# Side-chain swaps in a minibinder against a DUF2750 protein

The starting design is a 93-residue minibinder that sets its second and third helices against a DUF2750 domain-containing protein from Chitinophagaceae.

Target sequence: MRITEKEIENVLKLDPFERYKYLIKRVADTQVMYALKLGSEWAIADIDENKVFSIWSAREFALLNATGVWETYDAVEINLDFFEKAIMPLLESNGFLLNVFSINNRSGFVVELDEFIRDLNDELRNYE

Starting binder sequence: NEEERKREEAMKEILEEAFKEVVEELLEEGKDYDEDELFNVAALRAKKRLLEKLIEEFGNPSLRSKLKSAVFRVAMRYQRELYKIFRKVLAAQ

Predicted starting complex, target first:
Amino acid sequence: MRITEKEIENVLKLDPFERYKYLIKRVADTQVMYALKLGSEWAIADIDENKVFSIWSAREFALLNATGVWETYDAVEINLDFFEKAIMPLLESNGFLLNVFSINNRSGFVVELDEFIRDLNDELRNYE
Amino acid sequence: NEEERKREEAMKEILEEAFKEVVEELLEEGKDYDEDELFNVAALRAKKRLLEKLIEEFGNPSLRSKLKSAVFRVAMRYQRELYKIFRKVLAAQ
Repeated sequence: MRITEKEIENVLKLDPFERYKYLIKRVADTQVMYALKLGSEWAIADIDENKVFSIWSAREFALLNATGVWETYDAVEINLDFFEKAIMPLLESNGFLLNVFSINNRSGFVVELDEFIRDLNDELRNYE
Repeated sequence: NEEERKREEAMKEILEEAFKEVVEELLEEGKDYDEDELFNVAALRAKKRLLEKLIEEFGNPSLRSKLKSAVFRVAMRYQRELYKIFRKVLAAQ
């Protein structure tokens, strides 16, 4: 389902932790998240000593962040099965953190994979 | 239960103190973080300090995974308090 312009404006006003909570609820509901990719390369950033994998709750939000070095990247949909089978092993093997819902070159909420999975699983129980 | 609540409160206090200290240290270092990045770096380092402290206290490396999970749970539960501390430290600069 396409999000409205009003919803976009409201979500963009939230601080990073609020956007993280919003993303968890949306991903649990829709069973998909979005990331940026160019060819075979995922969009990866640096925060302090860590590399981070960026994710968003909707295609529109991901595309807002296809700027700068990611200008030529495409927004790609990641369903939960693909996340589990491809993305989680990628994050684990490389020690990447998640950068949840960055906006306008501002950092999102940075979280470890284990905690993200725990929060998502907790929210998914609401849809059983 | 009451025992688990007391442990969580102790972890919360240690986390909040570590977080405040790391924010102050990062500001003194003069690194050019935006505010959201500064918050994230400080939170990550504070969680690490709490985890290291718990590993030392219990003296058992086999508990690392359980302790890490507990640290992350406390950090997520008290994110609003960390934001309050963060804003107070920045305002004092």

On binder helix 2, D36 and R45 form salt bridges with target R106 and D48, N40 hydrogen-bonds to the target's S107 to V110 stretch, and L44 rests on target L97. Helix 3 lays M76, Q79 and Y83 over the target's aromatic patch of F17, Y20 and F109, with salt bridges on either side.

All structures and binding effects here are computed predictions, and none is a laboratory measurement. Each variant is compared with its parent, the best design up to that point.

## D34E

What does a longer acidic side chain do in the loop before helix 2?

The variant is predicted to bind more tightly and becomes the parent. Like the aspartate, E34 lies against target R106, but it also hydrogen-bonds to the backbone of target S107. The extra methylene probably provides the necessary reach.

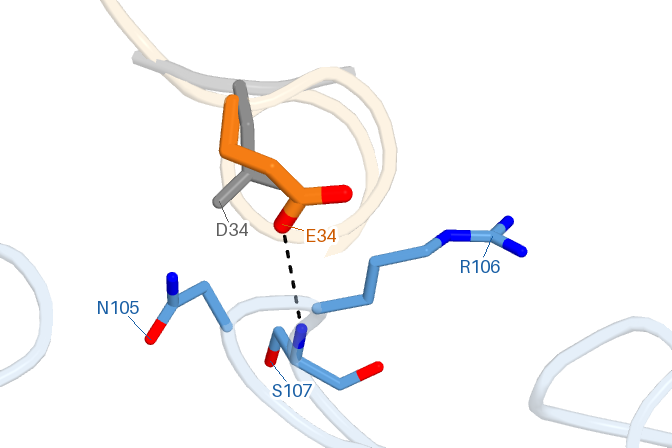
D34E beside target N105, R106 and S107, with the old side chain gray, the new one orange and target residues blue. Only one of the repeated predictions is pictured each time, with dashes for its possible hydrogen bonds; a bond that most other predictions lack is treated as absent in the text.

## D36M+R80Y

What if a charged residue on each contacting helix turns neutral?

Predicted affinity is much lower, and the parent stays. M36 touches target P16, G108 and F109 but gives up the salt bridge to R106. Y80 loses the bridge to target E18 and finds no lasting partner. New nonpolar contact apparently cannot replace these charge pairs, though their separate costs are unknown.

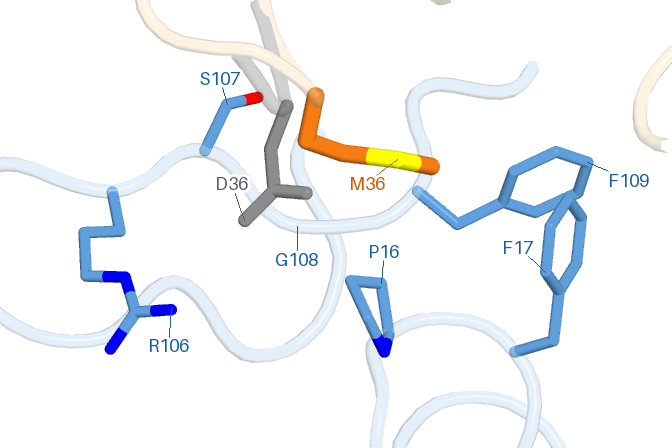
D36M among target P16, R106, G108 and F109.

## D36E+L44N

How does helix 2 take a longer acid and a polar replacement for leucine?

The modelled interface deteriorates sharply. In the parent, D36 pairs with target R106 and L44 covers target L97 and V110, whereas the variant cannot be placed reliably. Asparagine may suit that hydrophobic patch poorly, but either swap could be responsible.

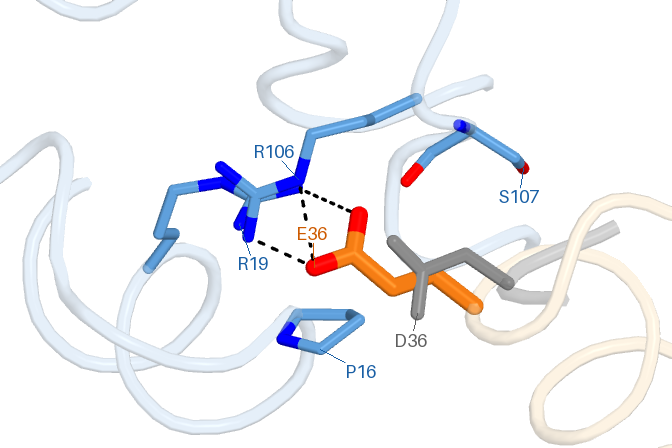
D36E with target P16, R19, R106 and S107.

## R45Q+Y83R

What follows when helix 2 gives up an arginine and helix 3 receives one?

Binding is predicted to be weaker. Q45 holds target D48 by a hydrogen bond in place of a salt bridge. R83 only grazes target P16, where the tyrosine lay against target F17. Both exchanges plausibly contribute.

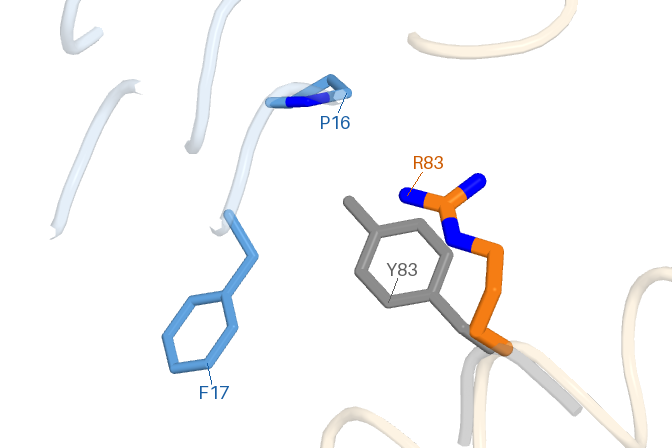
Y83R near target P16 and F17.

## L44G

What happens with glycine at position 44 of helix 2?

Predicted affinity falls steeply, and no dependable bound arrangement emerges. This lone swap removes the side chain covering target L97 and V110, which suggests that leucine is a hydrophobic anchor. Glycine may also loosen the helix.

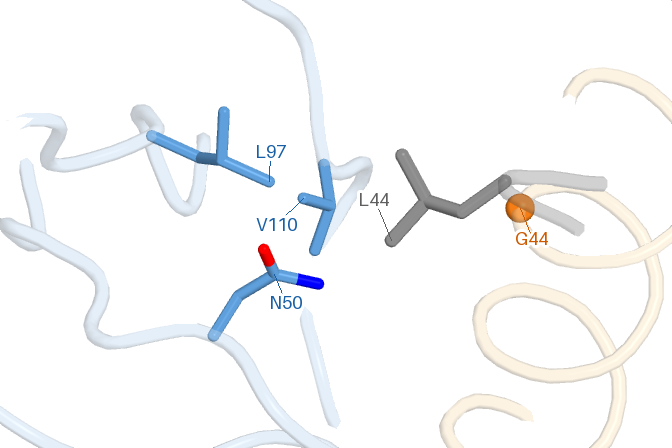
L44G facing target N50, L97 and V110.

## E34D+Q79P

How does the original loop aspartate fare alongside a proline in helix 3?

The variant is predicted to bind far more weakly. D34 loses the hydrogen bond to the target S107 backbone, undoing the earlier gain. P79 still meets target F17 and F109, so any cost there may come from proline's disruption of helical hydrogen bonding.

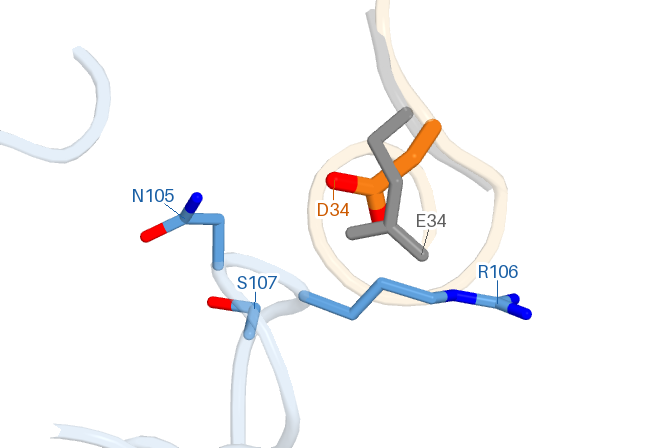
E34D next to target N105, R106 and S107.

## N40G+K68A

What comes of trimming a polar side chain on each helix?

Modelled affinity is much lower, and the binder's placement becomes uncertain. Glycine cannot reproduce the hydrogen bonds from N40 to target S107 and the backbone of G108 and V110. Alanine likewise cannot replace the K68 salt bridge to target E112. Either loss could matter.

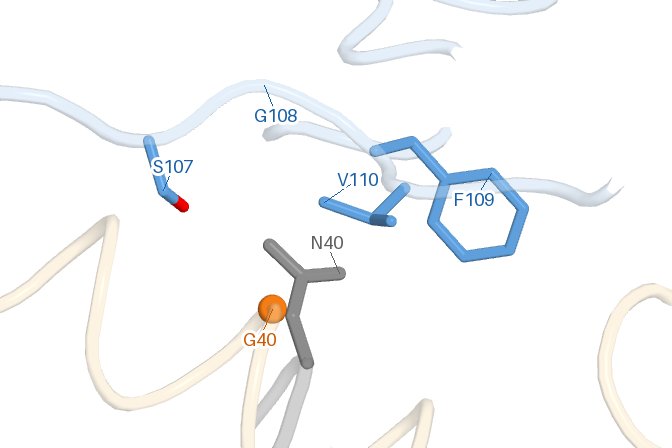
N40G against target S107, G108, F109 and V110.

## F72L+M76K

How do leucine and lysine behave in the middle of helix 3?

The modelled interface deteriorates. L72 contacts target E115 rather than E112. K76 makes a salt bridge with target D119 but leaves F17, Y20 and F109, the target rings that methionine covered. The new charge pair may be a poor trade for that nonpolar cover.

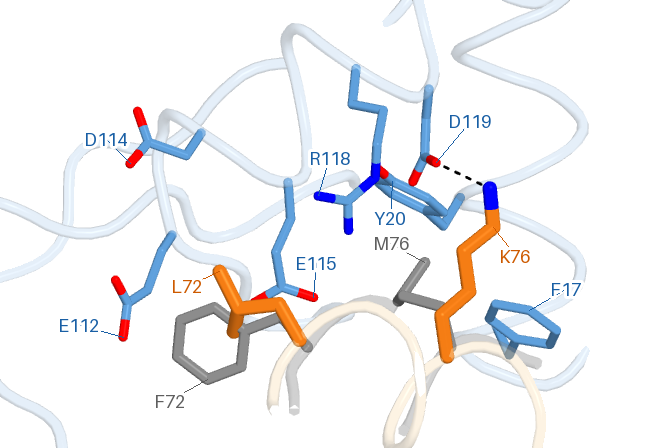
M76K and F72L with target F17, Y20, F109 omitted, and E112, E115 and D119 nearby.

## E34S+F72K

What about serine in the loop and lysine on helix 3?

Much weaker binding is predicted. K72 forms salt bridges with target E112 and D114, which looks favorable, while S34 loses its hold on target R106 and S107 and merely brushes N105. The shorter loop residue may cost more than the lysine gains, or the lysine may carry its own penalty.

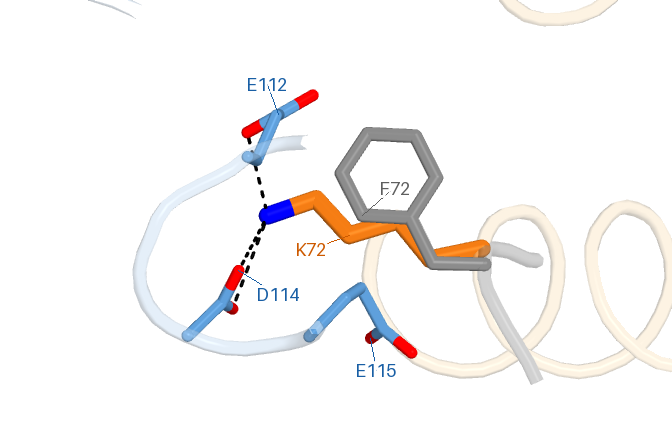
F72K beside target E112, D114 and E115.

## E37G+R73W

What is the effect of glycine on helix 2 with tryptophan on helix 3?

Predicted affinity is lower. W73 still leans on target R118 and removes a close pairing of positive charges, while E37 had only glancing contact with target I47 and S107. These contacts do not explain the decline, although glycine may destabilize its helix.

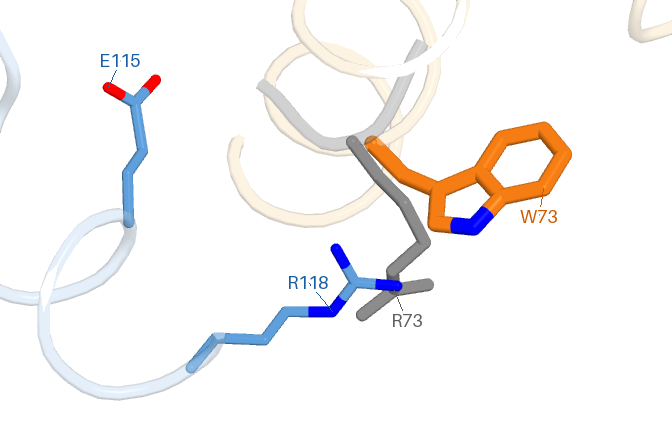
R73W near target E115 and R118.

## D36P+R73E

What if proline enters helix 2 while a charge reverses on helix 3?

The modelled interface deteriorates badly, leaving no trustworthy picture of the complex. Glutamate could in principle attract target R118, but proline removes the acid that paired with target R106 and restricts the backbone. The two effects cannot be separated.

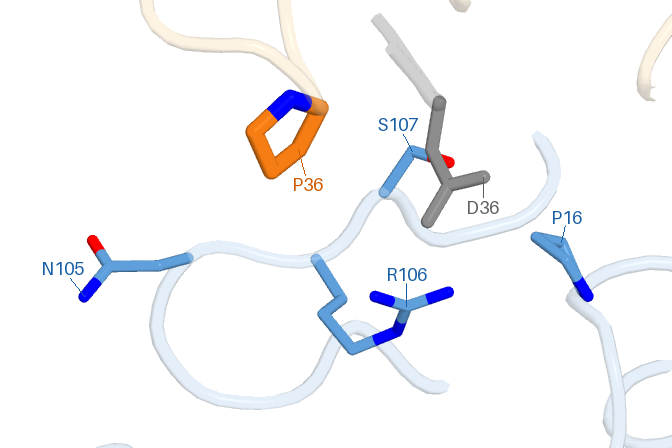
D36P with target P16, N105, R106 and S107.

## Q79R

How does arginine alone do at position 79 of helix 3?

This variant is predicted to bind more weakly. Glutamine touches both target F17 and F109, whereas arginine keeps only F17. A long, charged side chain seems ill suited to this aromatic surface.

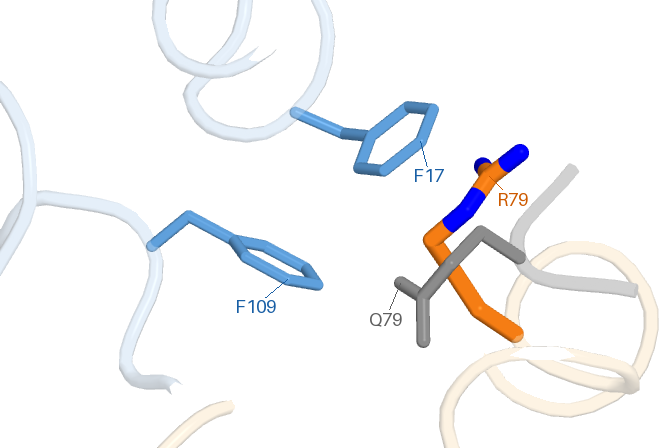
Q79R at target F17 and F109.

## N40L+K68N

What results from leucine at position 40 and asparagine at 68?

Computed affinity drops a long way. L40 sits against target I47, S107 and V110 but cannot make asparagine's hydrogen bonds, and N68 reduces the salt bridge with target E112 to a hydrogen bond. Binder E34 also loses its contacts, and L44 parts from target L97. Similar bulk probably cannot stand in for the N40 amide, though position 68 changes too.

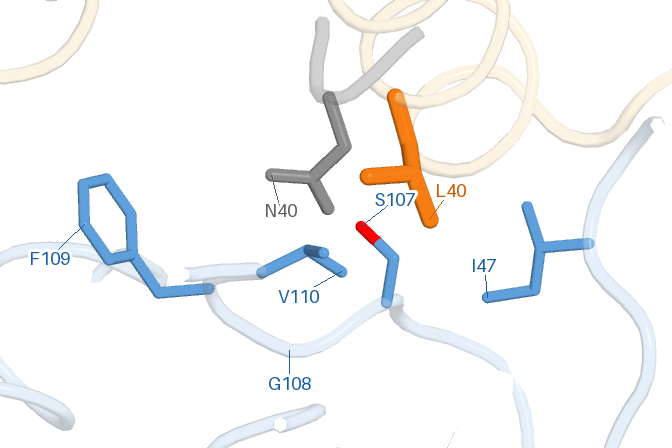
N40L among target I47, S107, G108 and V110.

## M76P

How does helix 3 respond to proline at position 76?

Predicted binding is far weaker. Methionine's close fit with target F17, Y20, F109 and E115 gives way to faint contact with F17, E115 and D119. Lost packing and a distorted helix are both likely causes, and a new salt bridge from binder K47 to target E115 does not compensate.

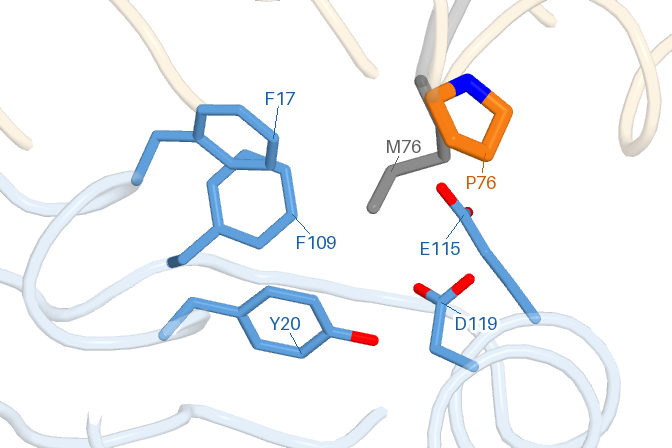
M76P opposite target F17, Y20, F109 and E115.

## Y33R+F72Q

What happens when aromatic residues in the loop and helix 3 become polar?

The modelled interface improves, and both swaps join E34 in the new parent. R33, like the tyrosine, hardly reaches target D48. Q72 keeps contact with target E112 and adds E115. Polar side chains plausibly suit these acidic surroundings, but the contact changes are modest and neither swap can take sole credit.

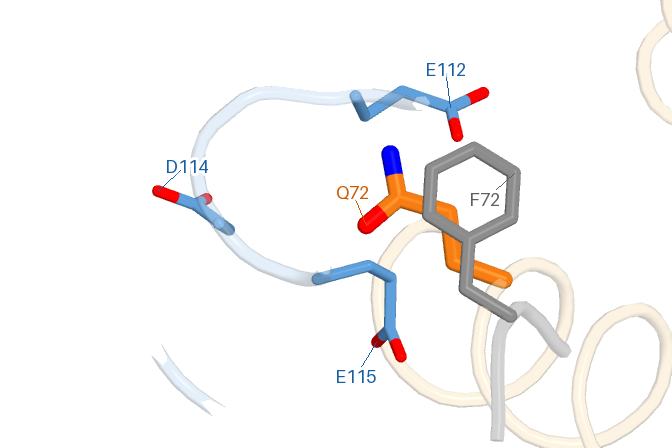
F72Q alongside target E112, D114 and E115.

## F39W+M76I

How does a larger ring on helix 2 combine with a branched residue on helix 3?

Predicted affinity is much lower, so neither swap is kept. Position 39 has no stable target contact before or after. I76 retains target F109 and E115 and gains F17 but loses Y20 and V111, while binder Y83 leaves target F17. The contacts do not reveal which swap does the damage.

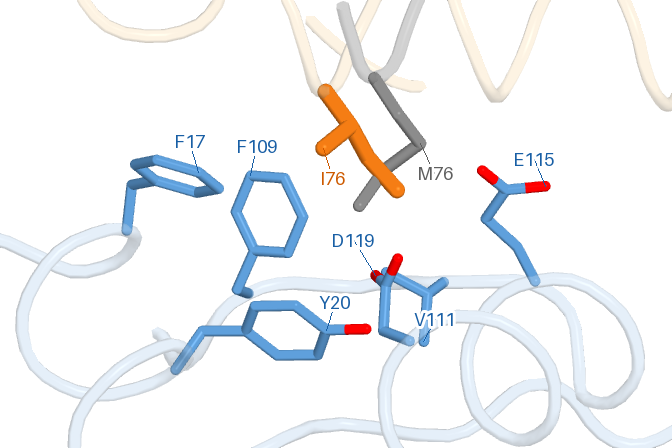
M76I amid target F17, Y20, F109, V111 and E115.

## M76I+Q79V

What if the same isoleucine comes with valine one helical turn away?

Tighter binding is predicted, and both swaps are kept. I76 gives up methionine's contacts with target Y20, V111 and E115 and settles on F17 and F109, which V79 also touches, as glutamine did. Salt bridges appear from binder R33 to target D48 and from binder K47 to target E115, and Q72 hydrogen-bonds to target D114. The branched pair may fit the rings well together, since isoleucine fares very differently alongside W39.

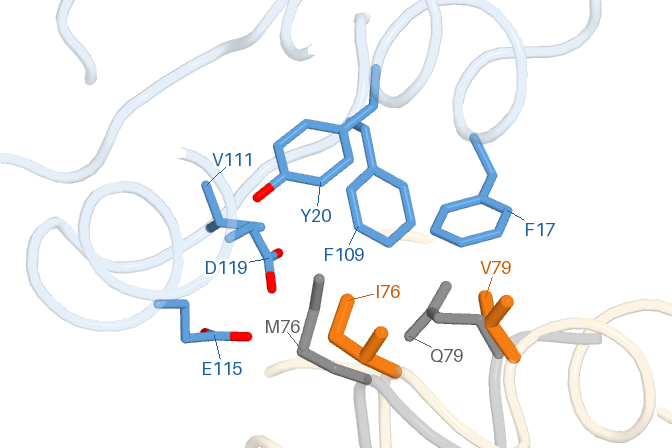
M76I and Q79V with target F17, Y20, F109 and E115.

## The design with Y33R+D34E+F72Q+M76I+Q79V

This last variant is the best overall. It is predicted to bind far more tightly than the starting design, and its interface is modelled with confidence.

Final binder sequence: NEEERKREEAMKEILEEAFKEVVEELLEEGKDREEDELFNVAALRAKKRLLEKLIEEFGNPSLRSKLKSAVQRVAIRYVRELYKIFRKVLAAQ

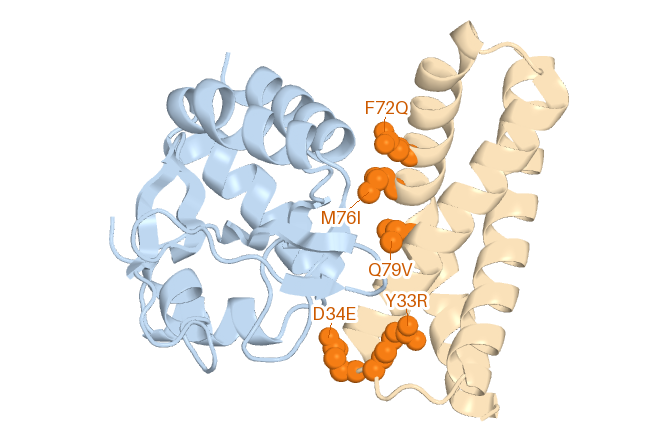
The whole final complex, with the target pale blue, the binder pale orange and side chains that differ from the start as orange spheres.

## What does this target want from a binder?

The predictions favor hydrophobic cover in two places: leucine at binder position 44 over target L97 and V110, and nonpolar side chains at 76 and 79 over target F17 and F109, with isoleucine plus valine the best pair tried.

Along the target's R106 to V110 stretch, they favor well-placed polar groups: glutamate at binder position 34, aspartate at 36 and asparagine at 40. Near the target's acidic residues, the preferred design has arginine at 33, 45 and 80, lysine at 47 and 68, and glutamine at 72. Among these polar positions, only 34 is tested alone.

The predictions argue against proline or glycine in the contacting helices, positive charge at 76 or 79, and giving up the polar contacts of binder D36 and N40. A new salt bridge is no guarantee of higher predicted affinity when existing packing or hydrogen bonds are lost along the way.